# Substitutions in an antibody Fv against the FMN-binding protein of Treponema pedis

The target is the FMN-binding protein of *Treponema pedis*, possibly a single domain of it: MKKLFFLFIAMFFVSCLGKNGEASVSGIFEGIGKGLLGDIRVRVEIENNKIKTIDVVEYSDTPGYSDTVFDYLPDKIIDAGSVDVDIISGATVTSRAFLEAVKDALKKAGLP

The starting Fv, numbered sequentially along each chain, is: VH: EVQLQQSGAELVKPGASVKLSCKASGYTFTEASIHWVKQRPGRGLEWIGRIDPEDGITKYNEKFKSKATLTVDKPSSTAYMQLSSLTSEDSAVYYCAREDFEFDGSMAYWGQGTTLTVSS VL: QAVVTQESALTTSPGETVTLTCRSSTGAVTPGHGPNWVQEKPDHLFTGLIGGTTIRIPGVPARFSGSLIGNKAALTITGAQTEDEAIYFCALRYNGLRVFGGGTKLTVL

Predicted structure:
Amino acid sequence: MKKLFFLFIAMFFVSCLGKNGEASVSGIFEGIGKGLLGDIRVRVEIENNKIKTIDVVEYSDTPGYSDTVFDYLPDKIIDAGSVDVDIISGATVTSRAFLEAVKDALKKAGLP
Amino acid sequence: EVQLQQSGAELVKPGASVKLSCKASGYTFTEASIHWVKQRPGRGLEWIGRIDPEDGITKYNEKFKSKATLTVDKPSSTAYMQLSSLTSEDSAVYYCAREDFEFDGSMAYWGQGTTLTVSS
Amino acid sequence: QAVVTQESALTTSPGETVTLTCRSSTGAVTPGHGPNWVQEKPDHLFTGLIGGTTIRIPGVPARFSGSLIGNKAALTITGAQTEDEAIYFCALRYNGLRVFGGGTKLTVL
Repeated sequence: MKKLFFLFIAMFFVSCLGKNGEASVSGIFEGIGKGLLGDIRVRVEIENNKIKTIDVVEYSDTPGYSDTVFDYLPDKIIDAGSVDVDIISGATVTSRAFLEAVKDALKKAGLP
Repeated sequence: EVQLQQSGAELVKPGASVKLSCKASGYTFTEASIHWVKQRPGRGLEWIGRIDPEDGITKYNEKFKSKATLTVDKPSSTAYMQLSSLTSEDSAVYYCAREDFEFDGSMAYWGQGTTLTVSS
Repeated sequence: QAVVTQESALTTSPGETVTLTCRSSTGAVTPGHGPNWVQEKPDHLFTGLIGGTTIRIPGVPARFSGSLIGNKAALTITGAQTEDEAIYFCALRYNGLRVFGGGTKLTVL
């Protein structure tokens, strides 16, 4: 049974002025992307404006293909420091929904 | 036929580094990730990490993040694991295993193992 | 950190059906954990058996099957043979990380 939730901004913001006078964000942020069979919800840990971890919290997409996206895309995003990464071949819809979820979490943190 | 041929046994001193190799054949090297696994007697298996040969992107067990460095050489279809600052706790048999996408990212095909002995 | 738990040892006889289990400390094992079963035979010979909960790896005898039973992953050997005496490990996936169980020593007498 899947529930639709309003997204909550992370309970903790830790902000310090960075090198260029911009706030430095640390915290845990949740994001949602729209998959074919339902939403994908992620939890993104940010430390000093950098993505540290990306965890899938809920999903309802087809098992197997979704698991490949969740297995690999987090590391590619973290390595790139950006959601601008290649999708997983054969899992285009799930890849795009996952990237949308991470992008949503970053937006809540005030990051690009 | 998928084969993973690992380098031979190593005897090394504490504090040194060692680089273990895993040569792949029987498939397109860049299409499957290589995992590395540690086995000590009575300690079972510990997953060290994996590397995607296509782009060199790695994922590590946090326990091994400062100990192990995974790399690949595409032209030779060879994966490497460097272990640094060796101690007696690093004495073990180390395996490479090929991930198989058709089996949900399982470690399906295994090398024969490399025995590492760290001795003063 | 997640802990994966297996029976330490099981004993069976040729022709019997035996089931090995793989439990997650985080809760029920799901297909998302990607249960992966591997066999270790003497002299460090590792062979993959099952991936993705149920998928038999090519060359693995049909007597080996994988499933989810209750909250655990399971490896079932239907009609055990003396050559099945080995150590069996399961691995579960947690956000890309793999965690092995402690292994089950199967004795076939």

All structures and effects described here are computational predictions, and none has been confirmed by experiment.

## 1. Heavy-chain positions 55 and 58

The first variant changes heavy-chain aspartate 55 to threonine and threonine 58 to glutamine, both in CDR-H2. Asp55 forms a salt bridge with target Lys76, while Thr58 only grazes target Asp75. The pair is predicted to be strongly deleterious. No reliable binding mode emerges, possibly because neutral threonine cannot replace the charge pairing.

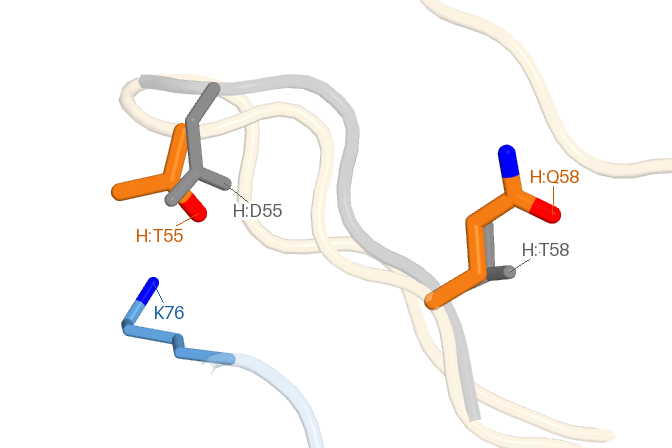
Heavy-chain aspartate 55 to threonine and threonine 58 to glutamine, overlaid on the earlier pose near target Lys76, with old side chains gray, new ones orange and target residues blue. These views use one predicted model apiece and draw its polar contacts as dashes; the description keeps to bonds found in a majority of the models.

## 2. Heavy-chain positions 99 and 101

In CDR-H3, heavy-chain glutamate 99 to histidine accompanies phenylalanine 101 to leucine. Glu99 packs against and hydrogen-bonds to target Tyr72, close to the like-charged target Asp71, and Phe101 rests on target Thr68. Affinity is expected to fall sharply. The complex cannot be modelled with confidence, so any relief of charge repulsion appears insufficient.

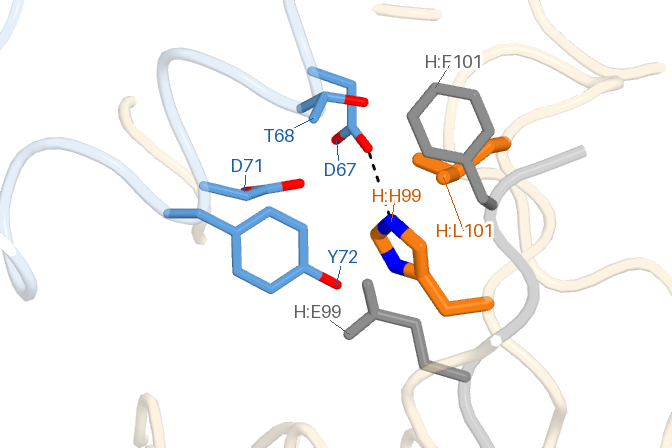
Heavy-chain glutamate 99 to histidine and phenylalanine 101 to leucine, with target Asp67, Thr68, Asp71 and Tyr72.

## 3. Heavy-chain position 50 and light-chain position 95

This variant combines heavy-chain arginine 50 to alanine with light-chain asparagine 95 to arginine. On the target, Arg50 forms salt bridges with Asp71 and Asp75, hydrogen-bonds to the Asp71 backbone and packs against Tyr72. Asn95 hydrogen-bonds to target Asp55 and the Val56 backbone. The predicted effect is severely deleterious. The Fv finds no dependable placement, plausibly because alanine leaves the acidic helix without a central countercharge.

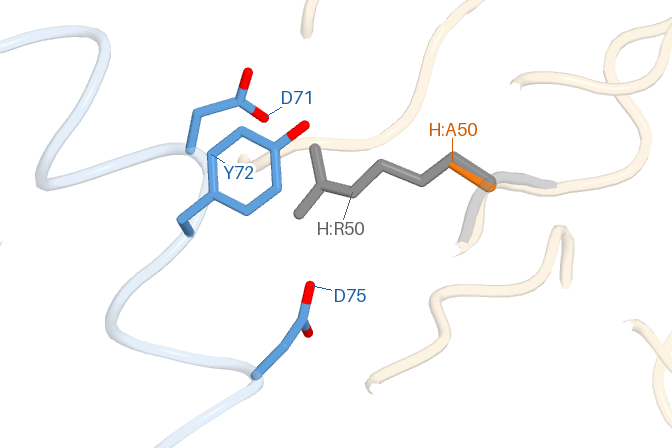
Heavy-chain arginine 50 to alanine, overlaid on the earlier pose beside target Asp71, Tyr72 and Asp75.

## 4. Heavy-chain positions 50 and 101

Heavy-chain arginine 50 to proline is paired with phenylalanine 101 to leucine, affecting the salt bridges to target Asp71 and Asp75 and the packing on target Thr68. A large reduction in affinity is expected. The binding mode is again uncertain. Proline lacks arginine's charge and reach and may distort its strand, although the leucine could also contribute.

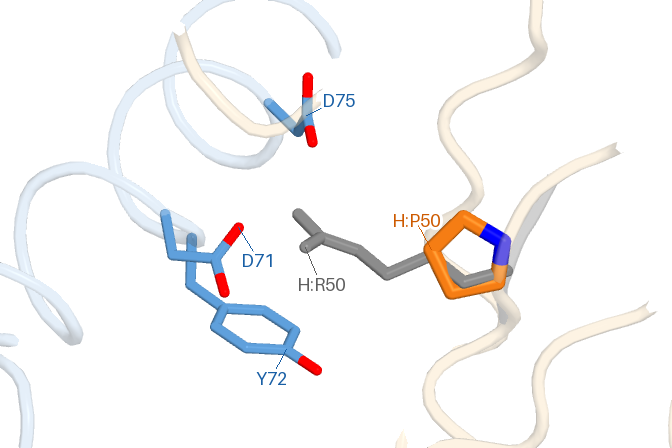
Heavy-chain arginine 50 to proline, overlaid on the earlier pose beside target Asp71, Tyr72 and Asp75.

## 5. Heavy-chain position 55 and light-chain position 31

Heavy-chain aspartate 55 to leucine alters a partner of target Lys76, and light-chain proline 31 to isoleucine alters a marginal neighbour of target Asp67. Together they are predicted to be highly deleterious. No credible complex results. Like threonine, leucine removes the negative charge at position 55, suggesting that it matters in this design.

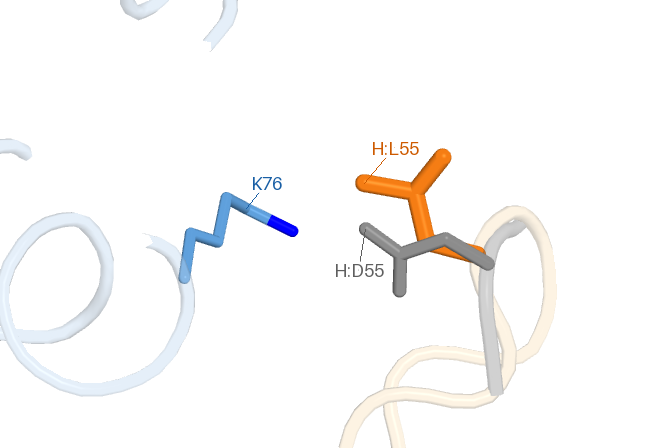
Heavy-chain aspartate 55 to leucine, overlaid on the earlier pose near target Lys76.

## 6. Heavy-chain positions 101 and 104

Here the substitutions are heavy-chain phenylalanine 101 to valine and aspartate 104 to glutamine. Phe101 lies against target Thr68, and Asp104 sits near the similarly charged target Asp67. The variant is expected to enhance affinity and becomes the best design so far. Val101 only brushes target Thr68, while Gln104 packs against target Gly64. Removing a carboxylate from an acidic neighbourhood is a plausible explanation, though neither substitution is tested alone.

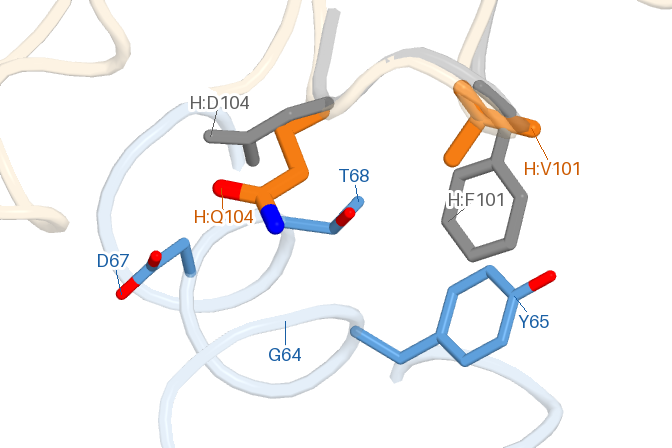
Heavy-chain aspartate 104 to glutamine and phenylalanine 101 to valine, with target Gly64, Tyr65, Asp67 and Thr68.

## 7. Heavy-chain positions 32, 99, 105 and 106

The heavy-chain substitutions are alanine 32 to glycine, glutamate 99 to histidine, glycine 105 to tyrosine and serine 106 to alanine. Only Glu99 makes steady contact, with target Tyr72. The combination is predicted to be deleterious. The Fv shifts, and His99 packs against target Asp67 and Tyr72 and hydrogen-bonds to Thr68 and Tyr72. However, heavy-chain Arg50 loses its salt bridge to target Asp71, and light-chain Asn95 its bond to the target Val56 backbone. These losses may outweigh the gains.

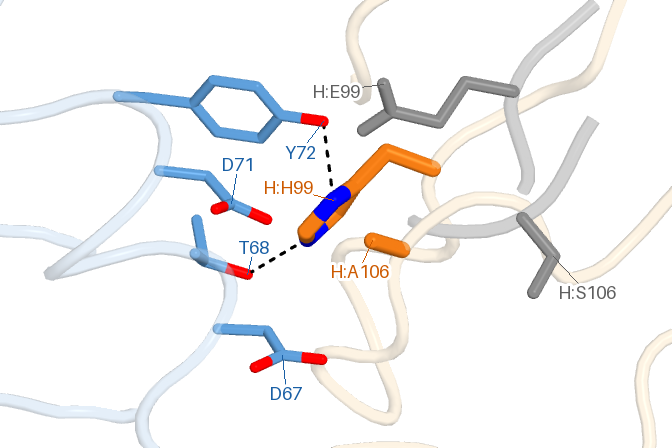
Heavy-chain glutamate 99 to histidine and serine 106 to alanine, with target Asp67, Thr68, Asp71 and Tyr72.

## 8. Heavy-chain positions 33 and 101

Heavy-chain serine 33 to leucine is combined with valine 101 to leucine. Ser33 hydrogen-bonds to target Tyr72, and Val101 scarcely reaches target Thr68. Relative to variant 6, affinity is expected to drop steeply. No trustworthy structure is obtained, leaving it unclear whether the missing hydroxyl or the added bulk is responsible.

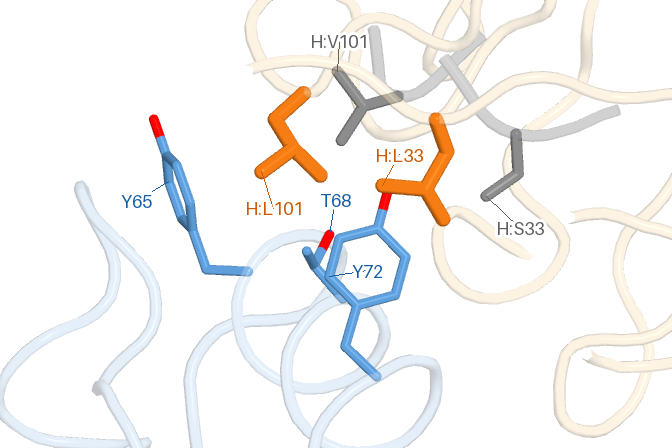
Heavy-chain valine 101 to leucine and serine 33 to leucine, with target Tyr65, Thr68 and Tyr72.

## 9. Heavy-chain positions 52 and 106

This variant introduces heavy-chain aspartate 52 to alanine and serine 106 to alanine. Asp52 forms a salt bridge with target Lys76, whereas Ser106 has no steady partner. The prediction is strongly deleterious. Ala52 only skims target Tyr72, and heavy-chain Arg50 loses its packing and salt bridge with target Asp71. In this pose, little seems to compensate for the lost charge pairs.

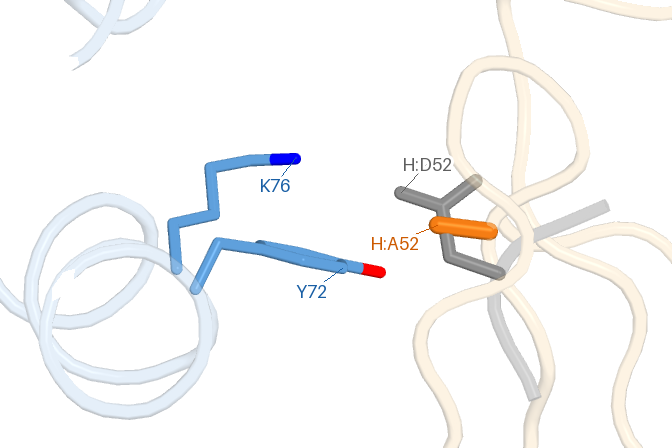
Heavy-chain aspartate 52 to alanine, with target Tyr72 and Lys76.

## 10. Heavy-chain positions 59 and 99

Heavy-chain lysine 59 to histidine accompanies glutamate 99 to tyrosine. Lys59 forms a salt bridge with target Asp75, and Glu99 hydrogen-bonds to target Tyr72. These substitutions are expected to reduce affinity greatly. The Fv cannot be placed reliably. A shorter, mostly neutral histidine is probably a poor partner for the aspartate, and tyrosine may crowd the helix.

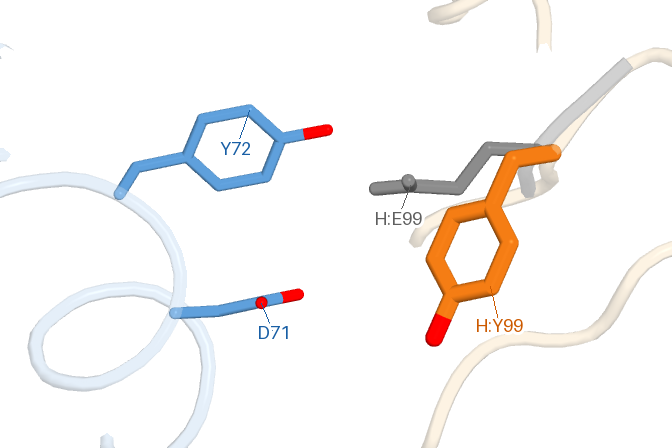
Heavy-chain glutamate 99 to tyrosine, overlaid on the earlier pose beside target Asp71 and Tyr72.

## 11. Heavy-chain position 33 and light-chain positions 32, 96 and 98

Heavy-chain serine 33 to histidine joins light-chain glycine 32 to serine, glycine 96 to threonine and arginine 98 to glutamate. On the target, Ser33 hydrogen-bonds to Tyr72, Gly32 grazes Tyr59 and Asp67, Gly96 grazes Asp71, and Arg98 forms a salt bridge with Asp71. The set is predicted to be very deleterious. It yields no convincing complex. The charge reversal is the likeliest cause, since it would turn attraction into repulsion.

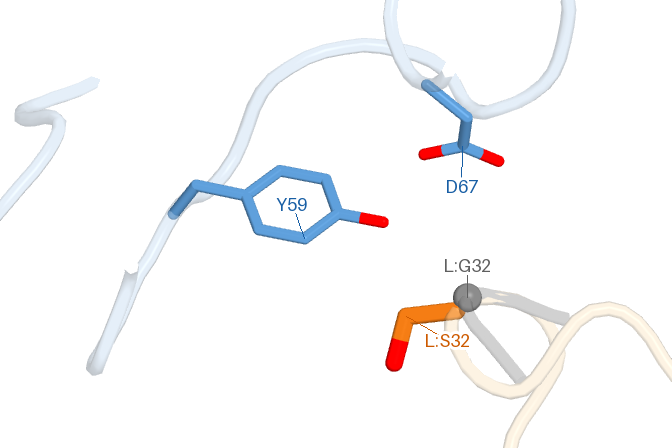
Light-chain glycine 32 to serine, overlaid on the earlier pose near target Tyr59 and Asp67.

## 12. Heavy-chain positions 52 and 99

Heavy-chain aspartate 52 to alanine is now paired with glutamate 99 to histidine. The original residues engage target Lys76 and Tyr72, respectively. A major loss of affinity is expected. The binding mode is unresolved, perhaps because neighbouring attachments to the same helix are disturbed at once.

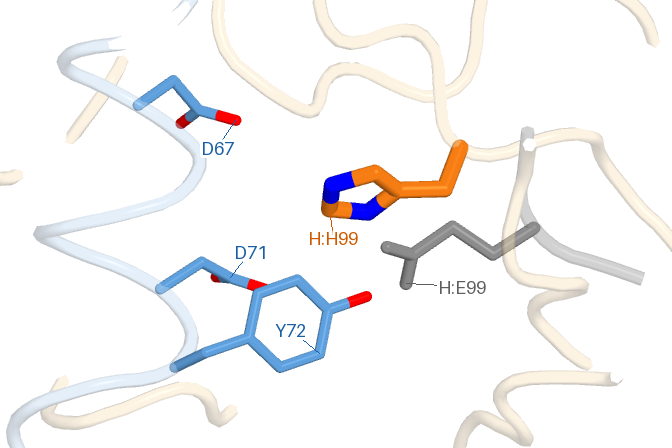
Heavy-chain glutamate 99 to histidine, with target Asp67, Asp71 and Tyr72.

## 13. Heavy-chain position 33 and light-chain positions 32, 54 and 55

Heavy-chain serine 33 to leucine is combined with light-chain glycine 32 to valine, threonine 54 to isoleucine and isoleucine 55 to asparagine. Ser33 hydrogen-bonds to target Tyr72, Gly32 lightly touches target Tyr59 and Asp67, and the other two have no steady partners. The variant is predicted to be beneficial and replaces variant 6 as the best design so far.

In a shifted pose, Leu33 packs against target Asp71 and Tyr72, with a backbone hydrogen bond to the latter. Val32 lies along target Val56, Val57 and Glu58, while Ile54 and Asn55 make no steady contact. Heavy-chain Glu99 trades target Tyr72 for a hydrogen bond to Thr68. The added nonpolar packing probably helps, although variant 8 shows that Leu33 does not guarantee a gain.

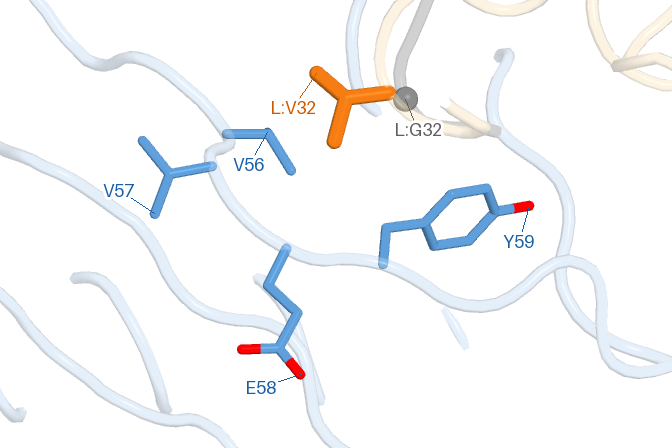
Light-chain glycine 32 to valine, with the old binder overlaid on the new pose beside target Val56, Val57, Glu58 and Tyr59.

## 14. Light-chain positions 34 and 95

The light-chain substitutions are glycine 34 to tyrosine and asparagine 95 to aspartate. Gly34 is just within reach of target Asp67, and Asn95 packs against target Asp55. Affinity is expected to be much reduced. No well-defined complex forms in the prediction. The ring may not fit, and the new carboxylate would face another on the target.

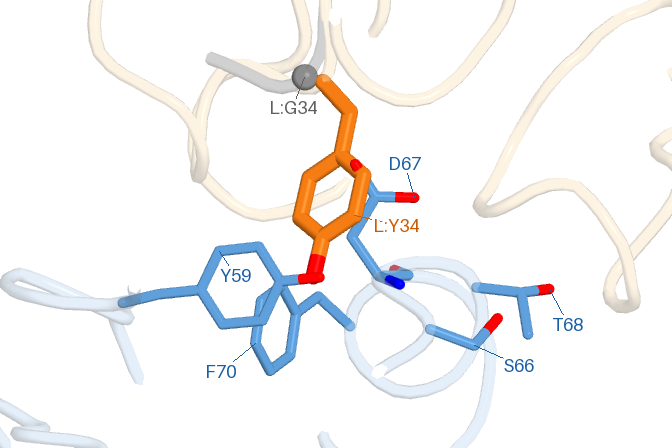
Light-chain glycine 34 to tyrosine, overlaid on the earlier pose near target Tyr59, Ser66, Asp67, Thr68 and Phe70.

## 15. Heavy-chain positions 52 and 105

Heavy-chain aspartate 52 to alanine is combined with glycine 105 to threonine. Asp52 now packs against target Tyr72 as well as pairing with Lys76, and Gly105 brushes target Asp67 and Thr68. The pair is expected to enhance affinity, making this the best design so far.

Ala52 retains the packing, and Thr105 only grazes target Asp67. As the Fv shifts, heavy-chain Asp55 gains a hydrogen bond to target Tyr72 and Gln104 one to target Ser66, while Leu33 loses some contacts. The contrast with variants 9 and 12 suggests that the Lys76 salt bridge is dispensable when the surrounding residues support another arrangement.

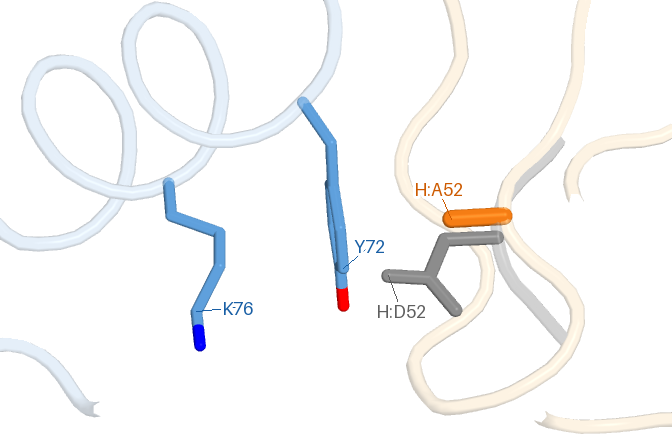
Heavy-chain aspartate 52 to alanine, with target Tyr72 and Lys76.

## 16. Heavy-chain position 52 and light-chain position 93

Heavy-chain alanine 52 to proline accompanies light-chain arginine 93 to phenylalanine. Ala52 rests on target Tyr72, while Arg93 hydrogen-bonds to target Tyr65 and forms salt bridges with Asp67 and Asp71. The result is predicted to be strongly deleterious. Pro52 keeps its packing, and Phe93 contacts target Asp67, Phe70 and Asp71, but the pose moves and heavy-chain Gln104 loses its bonds to target Ser66 and Asp67. An uncharged ring probably compensates these carboxylates poorly.

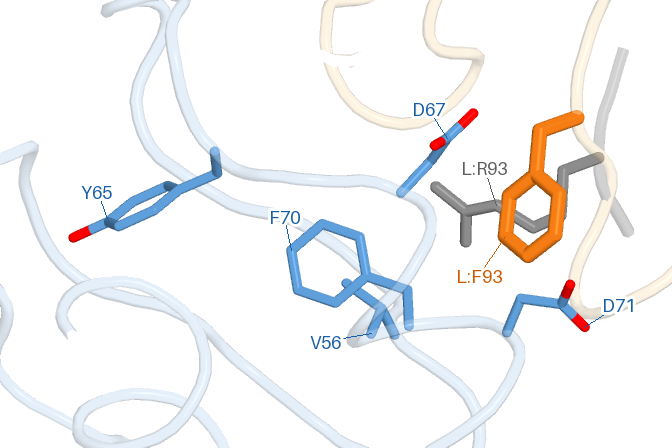
Light-chain arginine 93 to phenylalanine, with target Val56, Tyr65, Asp67, Phe70 and Asp71.

## 17. Heavy-chain positions 99 and 101

Heavy-chain glutamate 99 to histidine is paired with valine 101 to leucine. Glu99 hydrogen-bonds to target Thr68 near Asp71, and Val101 has no steady contact. The variant is expected to reduce affinity. His99 keeps the hydrogen bond and packs against target Asp71, Leu101 reaches target Thr68, and heavy-chain Lys59 regains its salt bridge with target Asp75. Yet heavy-chain Gln104 again loses its bonds to target Ser66 and Asp67, which may matter more.

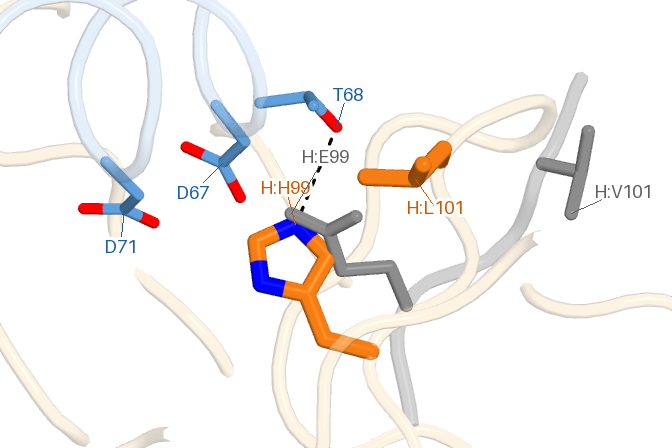
Heavy-chain glutamate 99 to histidine and valine 101 to leucine, with target Asp67, Thr68 and Asp71.

## The best design and the preferences of the target

Variant 15 is the best overall, with a confidently modelled interface and a large predicted improvement over the start. It carries the substitutions of variants 6, 13 and 15.

Its sequence is: VH: EVQLQQSGAELVKPGASVKLSCKASGYTFTEALIHWVKQRPGRGLEWIGRIAPEDGITKYNEKFKSKATLTVDKPSSTAYMQLSSLTSEDSAVYYCAREDVEFQTSMAYWGQGTTLTVSS VL: QAVVTQESALTTSPGETVTLTCRSSTGAVTPVHGPNWVQEKPDHLFTGLIGGTINRIPGVPARFSGSLIGNKAALTITGAQTEDEAIYFCALRYNGLRVFGGGTKLTVL

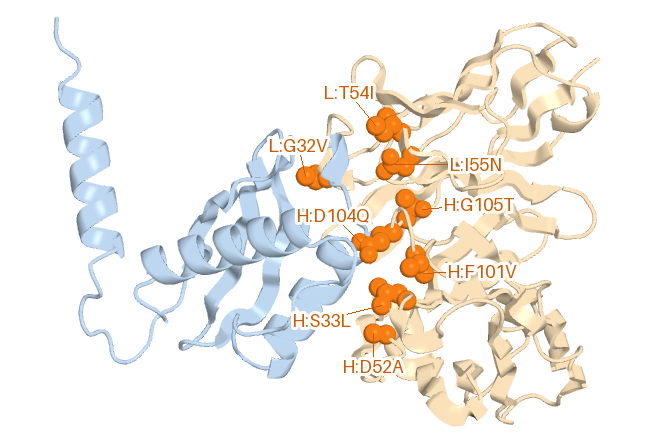
The whole final complex, with the target pale blue, the binder pale orange and side chains that differ from the start as orange spheres.

The predictions favor positive charge facing the target's acidic helix. Heavy-chain Arg50 pairs with target Asp75, and light-chain Arg93 and Arg98 with target Asp67 and Asp71. Nearby, neutral polar residues appear suitable: heavy-chain Gln104 hydrogen-bonds to target Ser66 and the backbones of Asp67 and Ser89, and heavy-chain Ser106 to target Asp67.

Aliphatic side chains are favored around this polar centre. Heavy-chain Leu33 and Ala52 pack against target Tyr72, which also hydrogen-bonds to heavy-chain Asp55, and heavy-chain Ile57 covers target Asp75, Lys76 and Asp79. Light-chain Val32 lies on the target strand from Val56 to Tyr59, and light-chain Ile54 meets target Thr62.

The predictions disfavor removing the interface arginines or adding carboxylates opposite target Asp55 and Asp71. Existing acids need individual judgement, however, since every variant replacing heavy-chain Asp55 or Glu99 fares worse, as does every variant with heavy-chain Leu101. Because all substitutions come in combinations, these preferences are inferences that depend on their context.